Researcher: A tryptophan sits on a strand in the middle of this site, between a valine and a phenylalanine. The target is a DUF6275 family protein from Veillonella caviae: MTNQAGLIAQVESIAKNVYISELGYAVTDVTPDNLYLVWFSKTLQNWKALVSGKNVGEYLEITHNGDKGETYIDVYLKRMNVVIKDGEDYASLEG

The starting design is a 91-residue minibinder: SEEELLEEAEELAEEMEEAFDEFFEERGGIIPVEIKEVKVDDGNIVIKVEGPGIEGLFMARPGQIDLREAAERFLDAFFELAEQLIAILQQ

How do they meet?

Modeller: The binder's third strand pairs with the target's backbone from V38 to K42, while its second helix covers that tryptophan, W39, and reaches the turn around L44. The structures and changes in binding we discuss are all computed, with none measured. Each mutant is compared with the reference, the best design so far.

Researcher: In the binder's second helix, R73 lies against the target's W39. Does R73→Y improve binding, or is it a liability?

Modeller: It's a predicted liability. Tyrosine still meets W39, but the binder's E55 and L57 lose the target's F40, and its F78 loses S41. A flexible, positively charged chain may suit the tryptophan ring better.

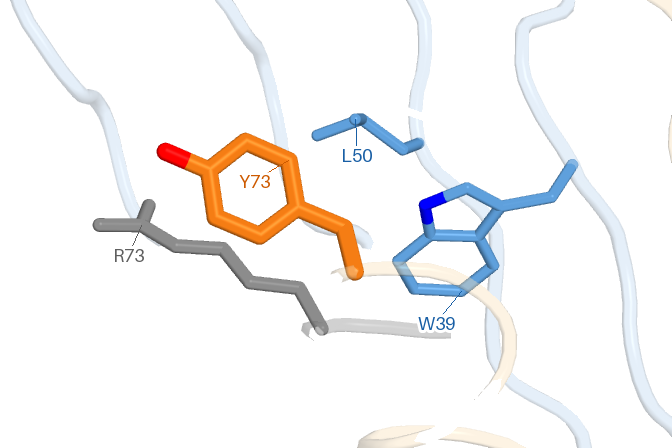
R73→Y beside W39 and L50, with the old side chain gray, the new one orange and target residues blue. Here and below, any dashes link polar atoms that lie close in one sampled model; the description keeps to bonds found in a majority of the models.

Researcher: The binder's L57, on the pairing strand, touches the target's F40 and hydrogen-bonds to its backbone. Loop residue G29 has no steady contact. Is the effect of G29→D with L57→Y positive, negative, or null?

Modeller: Negative for predicted affinity. Y57 keeps F40 and reaches the target's Q4, but the binder's M59 loses L37 and its E55 loses side-chain contact with K42. The larger ring may unsettle the strand, though D29 could contribute from outside the interface.

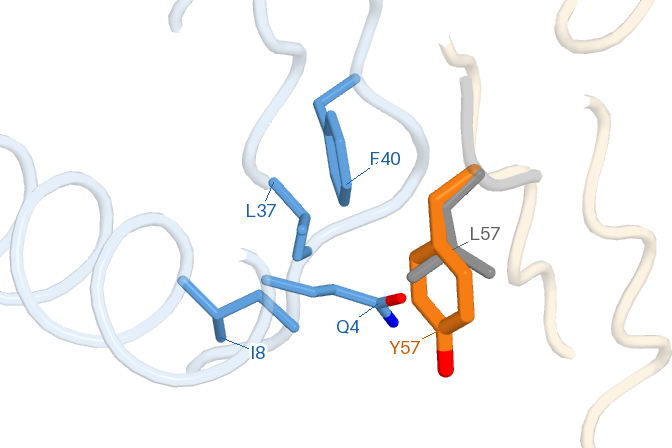
L57→Y near the target's Q4, I8, L37 and F40.

Researcher: Take L57→V, beside F40, with I65→L, in a binder loop touching the target's V38 and Y59. Is the target held more firmly?

Modeller: No, far less firmly in the prediction, which cannot settle on a bound arrangement. Both substitutions stay hydrophobic, so length or branching may matter at one or both positions.

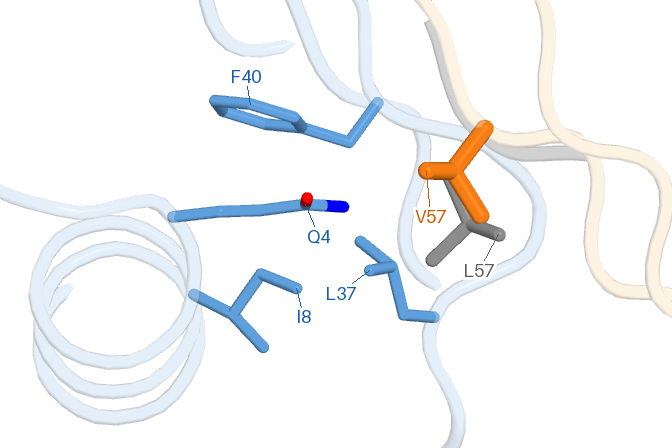
L57→V with the target's Q4, I8, L37 and F40.

Researcher: Does L57→F, again at F40, help or hurt together with F78→M, where the binder's second helix touches the target's S41?

Modeller: It is predicted to hurt badly, leaving no reliable complex. A ring could crowd position 57, or methionine could support the helix poorly; the pair doesn't separate these.

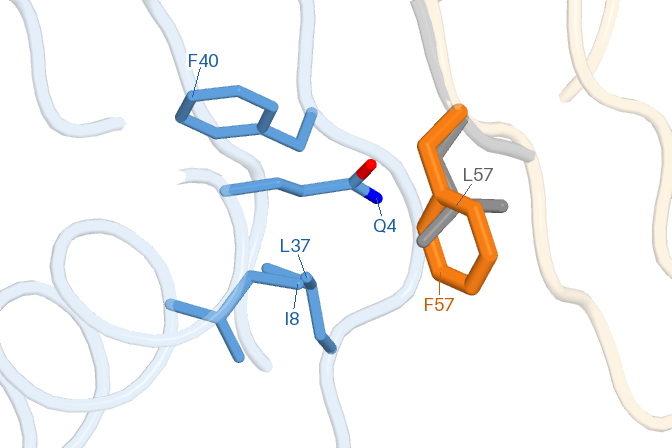
L57→F among the target's Q4, I8, L37 and F40.

Researcher: The binder's own K48, on its second strand, grazes the target's Q4, and its loop residue G63 grazes N81. What is the effect of K48→H with G63→T?

Modeller: Essentially null, as computed. H48 still only brushes Q4 and T63 has no steady contact, suggesting both are peripheral. Neither is kept.

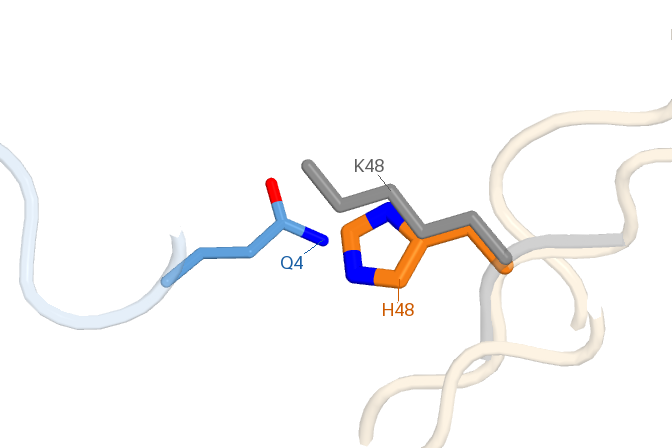
The binder's K48→H near the target's Q4.

Researcher: In the binder's second helix, R73 meets the target's W39 and L85 meets L44. Do R73→I and L85→I give a firmer hold?

Modeller: No, a much weaker one is predicted, with no dependable placement of the binder. Isoleucine branches near the backbone and suits helices less well, which could matter at either position. Like tyrosine, it also removes the charge beside W39.

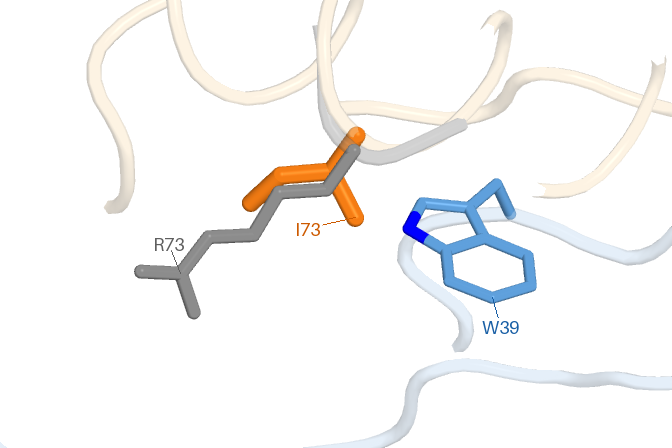
R73→I beside the target's W39.

Researcher: The binder's loop residue Q64 rests on the target's Y36, with a hydrogen bond involving the backbone, and its helix residue F74 touches W39. Is Q64→E with F74→R an improvement or a liability?

Modeller: A severe predicted liability: the docking becomes uncertain. Putting a charge into the hydrophobic contact with W39 could be costly, but this mutant alone can't assign blame.

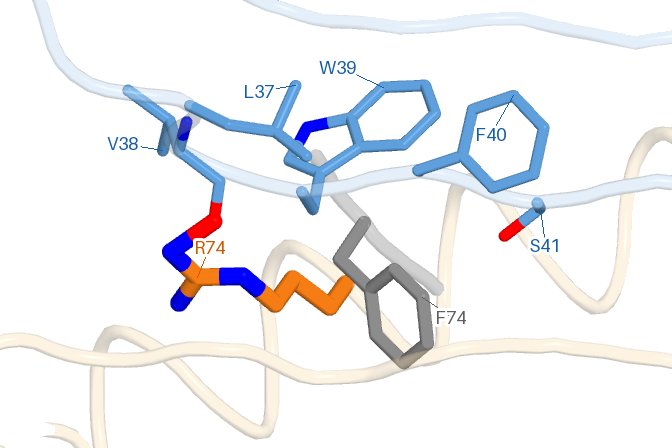
F74→R by the target's strand from L37 to S41.

Researcher: Now Q64→E, at Y36, comes with G53→D, in a binder loop with a backbone hydrogen bond to the target's T43. Positive, negative, or null?

Modeller: Positive for predicted affinity, so both enter the reference. D53 keeps the T43 bond and adds contact with L44, while E64 lies against Y36 and hydrogen-bonds to it. Either could supply the gain. Since E64 is tolerated here, F74→R probably caused the previous loss.

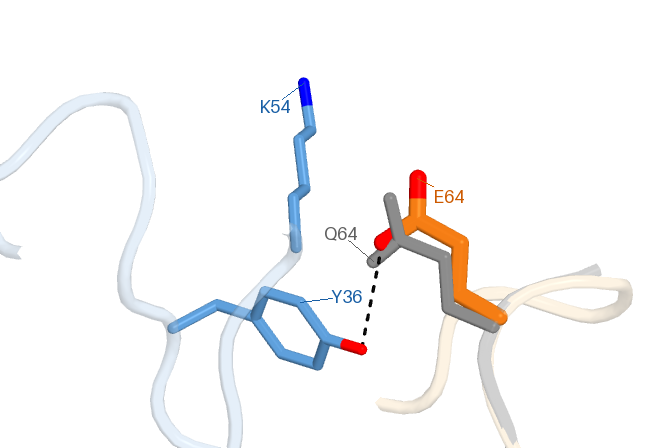
Q64→E with the target's Y36 and K54.

Researcher: I'm curious whether L57→P, at the target's F40, with F78→V, at its S41, leaves the target bound more firmly.

Modeller: No, far less firmly by prediction, and no trustworthy complex emerges. Proline lacks the backbone NH used in strand pairing, and valine may leave a gap where the ring was. Either could suffice.

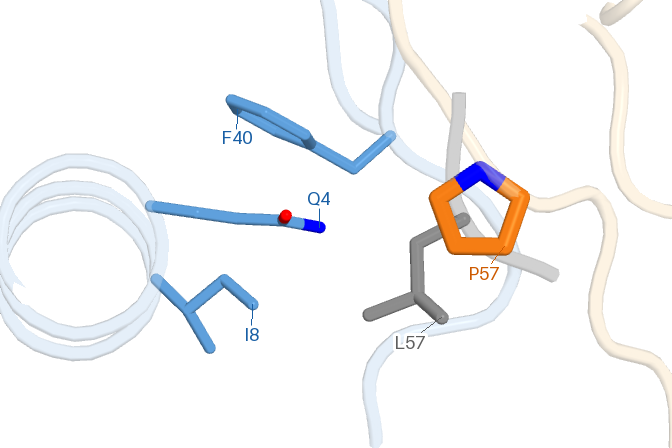
L57→P near the target's Q4, I8 and F40.

Researcher: The binder's A60, in the loop after the pairing strand, only brushes the target's V38. Does A60→P help or hinder?

Modeller: It improves predicted binding and joins the reference. P60 also just brushes V38, so contacts don't explain the gain. Proline may stiffen the loop in a shape suited to binding.

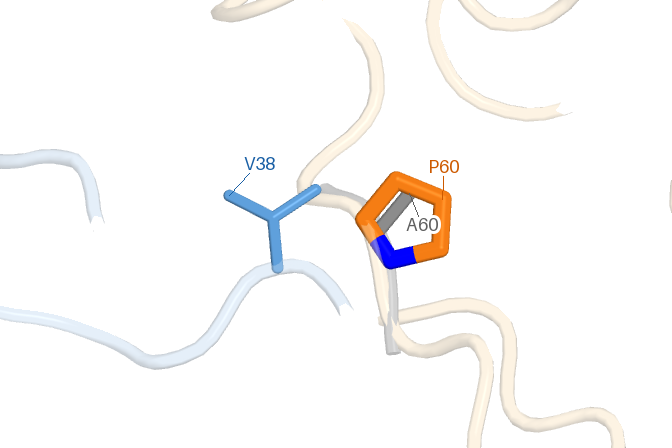
A60→P beside the target's V38.

Researcher: E18 in the binder's first helix and A87 in its second have no steady target contact. What do E18→D and A87→E do to affinity?

Modeller: The computed effect is about null. Neither new side chain engages the target, which probably explains it. The reference stays.

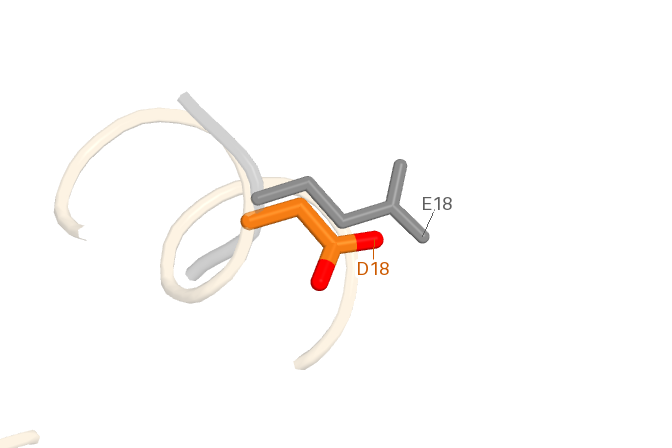
E18→D, with no target residue close enough to draw.

Researcher: On the pairing strand, the binder's E55 touches the target's F40 and shares a backbone hydrogen bond with K42. Does E55→A tighten the hold?

Modeller: No, the predicted hold is about as firm, and E55 stays. Alanine keeps the backbone bond and touches K42, although it and L57 lose side-chain contact with F40. The backbone seems to matter most here.

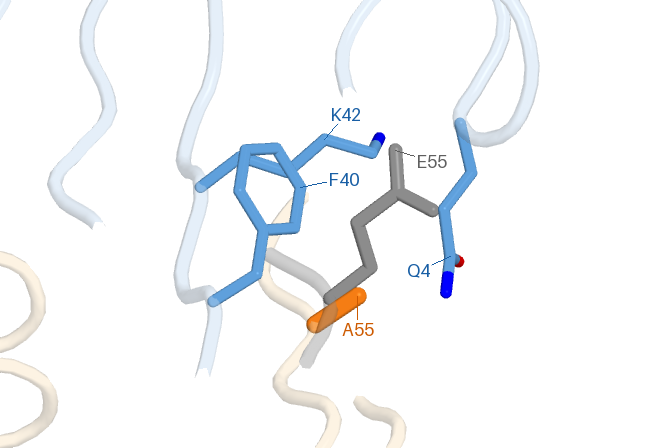
E55→A with the target's Q4, F40 and K42.

Researcher: The binder's strand residue G56 grazes the target's F40 and S41, and its helix residue L85 touches L44. Are G56→A and L85→F a gain or a liability?

Modeller: A predicted gain, and both are carried forward. A56 sits against S41, and F85 spreads across T43, L44, Q45 and N46. The binder's D53 trades its T43 bond for a backbone pairing with L44. The methyl may fill a small gap while the ring covers the turn, but neither is isolated.

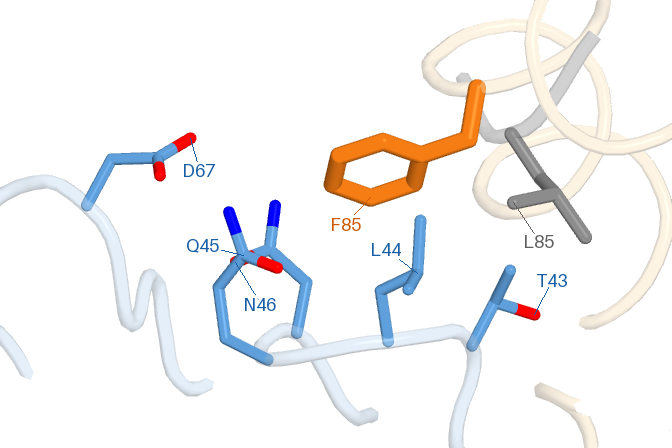
L85→F with the target's T43 to N46 and D67.

Researcher: In this reference, the binder's P60 skims the target's V38, and its F78 skims S41. Which way do P60→K and F78→W move affinity?

Modeller: Sharply down in the prediction, with no credible bound position. Lysine gives up the helpful proline, and tryptophan may be too bulky for a position that perhaps supports the binder's own fold.

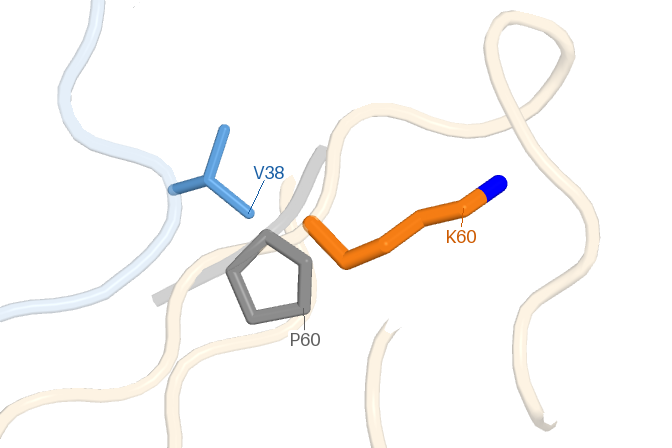
P60→K near the target's V38.

Researcher: The binder's loop residue M59 touches the target's L37 and pairs with the V38 backbone; its helix residue A71 has no steady contact. Do M59→L and A71→Q bind more firmly?

Modeller: No, about as firmly, as modelled, and neither is adopted. L59 preserves both interactions, so another hydrophobic chain seems adequate. Q71 stays out of contact, while the binder's E55 and L57 lose F40.

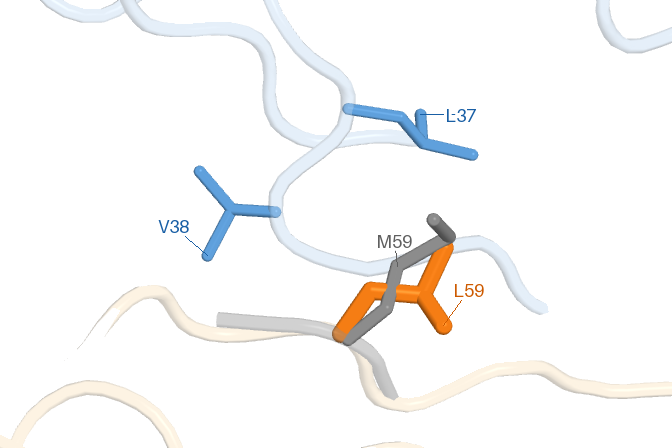
M59→L with the target's L37 and V38.

Researcher: F58, on the binder's pairing strand, lies against the target's W39. Does F58→L help or hurt alongside K48→H, which grazes Q4?

Modeller: It hurts predicted binding. L58 still touches W39, but the binder's E55 loses F40 and a hydrogen bond to Q4, and its F85 loses Q45. H48 stays marginal and appeared in a neutral pair earlier, so the missing ring is the likelier cause.

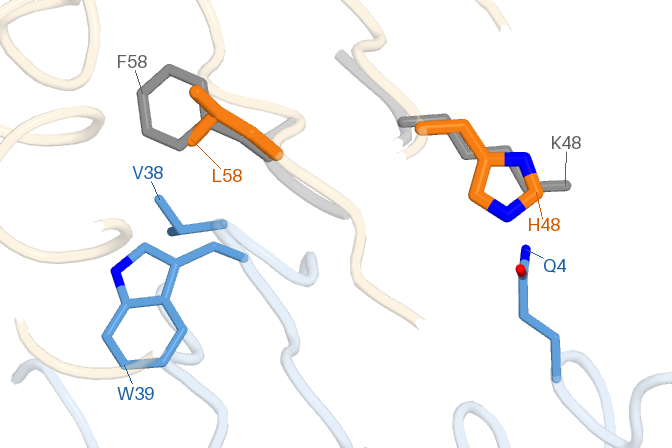
F58→L and K48→H with the target's Q4, V38 and W39.

Researcher: What about F58→Q, at W39, with F85→Y, where the binder covers the target's T43 to N46? Positive, negative, or null?

Modeller: Strongly negative in the prediction. Q58 still meets W39, but Y85 loses Q45 and N46, and the binder's I88 and L89 lose L44 and T43. Both substitutions add polarity where a nonpolar ring may fit best, so either could be responsible.

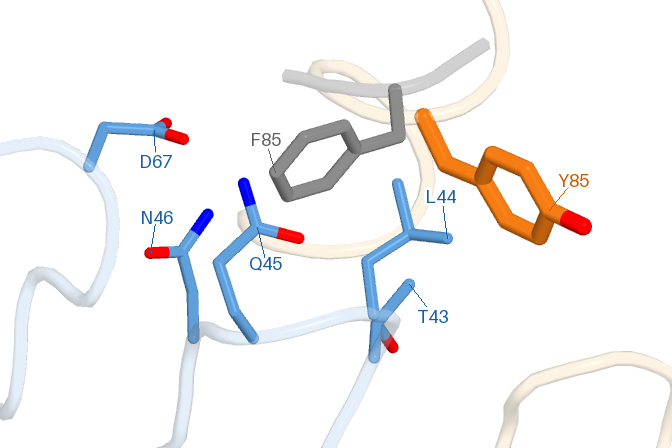
F85→Y with the target's T43 to N46 and D67.

Researcher: The binder's E64 touches and hydrogen-bonds to the target's Y36. Does E64→I, with K48→H near Q4, hold the target more firmly?

Modeller: No, much less firmly, as predicted. I64 touches Y36 without the hydrogen bond, the binder's E55 loses its bond to Q4, and its F85 loses Q45 and N46. With H48 still peripheral, losing the polar group at 64 is the likelier explanation.

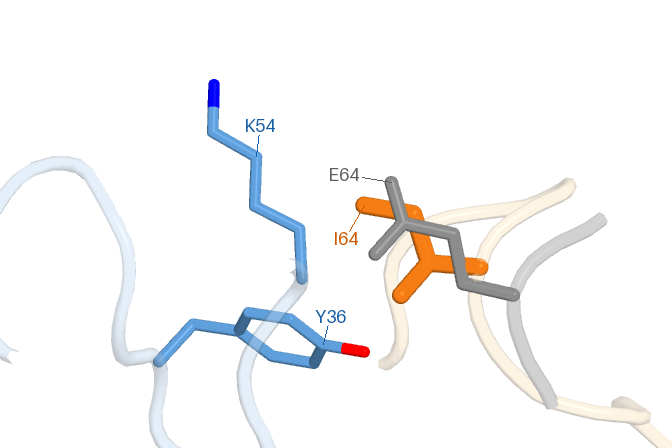
E64→I beside the target's Y36 and K54.

Researcher: Which design is best overall?

Modeller: The one carrying G53→D, G56→A, A60→P, Q64→E and L85→F. It has a confidently modelled interface and far better predicted binding than the start: SEEELLEEAEELAEEMEEAFDEFFEERGGIIPVEIKEVKVDDGNIVIKVEGPDIEALFMPRPGEIDLREAAERFLDAFFELAEQFIAILQQ

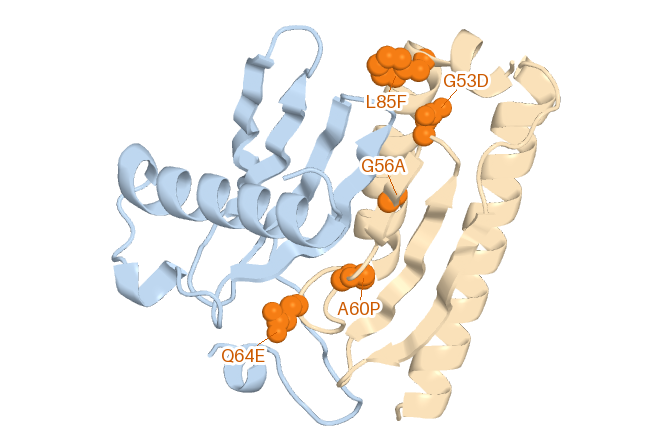
The final complex, with the target pale blue, the binder pale orange and side chains that differ from the start as orange spheres.

Researcher: So what does this target want from a binder?

Modeller: The predictions favor backbone pairing with the target's V38, F40, K42 and L44, through binder positions 59, 57, 55 and 53. Leucine at 57 suits F40, methionine or leucine at 59 suits L37, and the side chain at 55 can vary. Small A56 fits against S41, and proline is favored in the loop at 60.

Around the target's W39, they favor phenylalanines at binder positions 58 and 74, with arginine over tyrosine at 73. The target's Y36 appears to want a hydrogen-bonding partner such as E64, and its T43 to N46 turn a broad nonpolar ring such as F85, supported by L81, I88 and L89. The binder's E80 salt bridge to the target's K48 and Q84 hydrogen bond to N46 persist, though no substitution probes them.

The predictions argue against proline in the pairing strand, charged or polar replacements for those phenylalanines, isoleucine at 64, and changes to L57 or F78. Those warnings come from paired substitutions, so each position's share remains uncertain.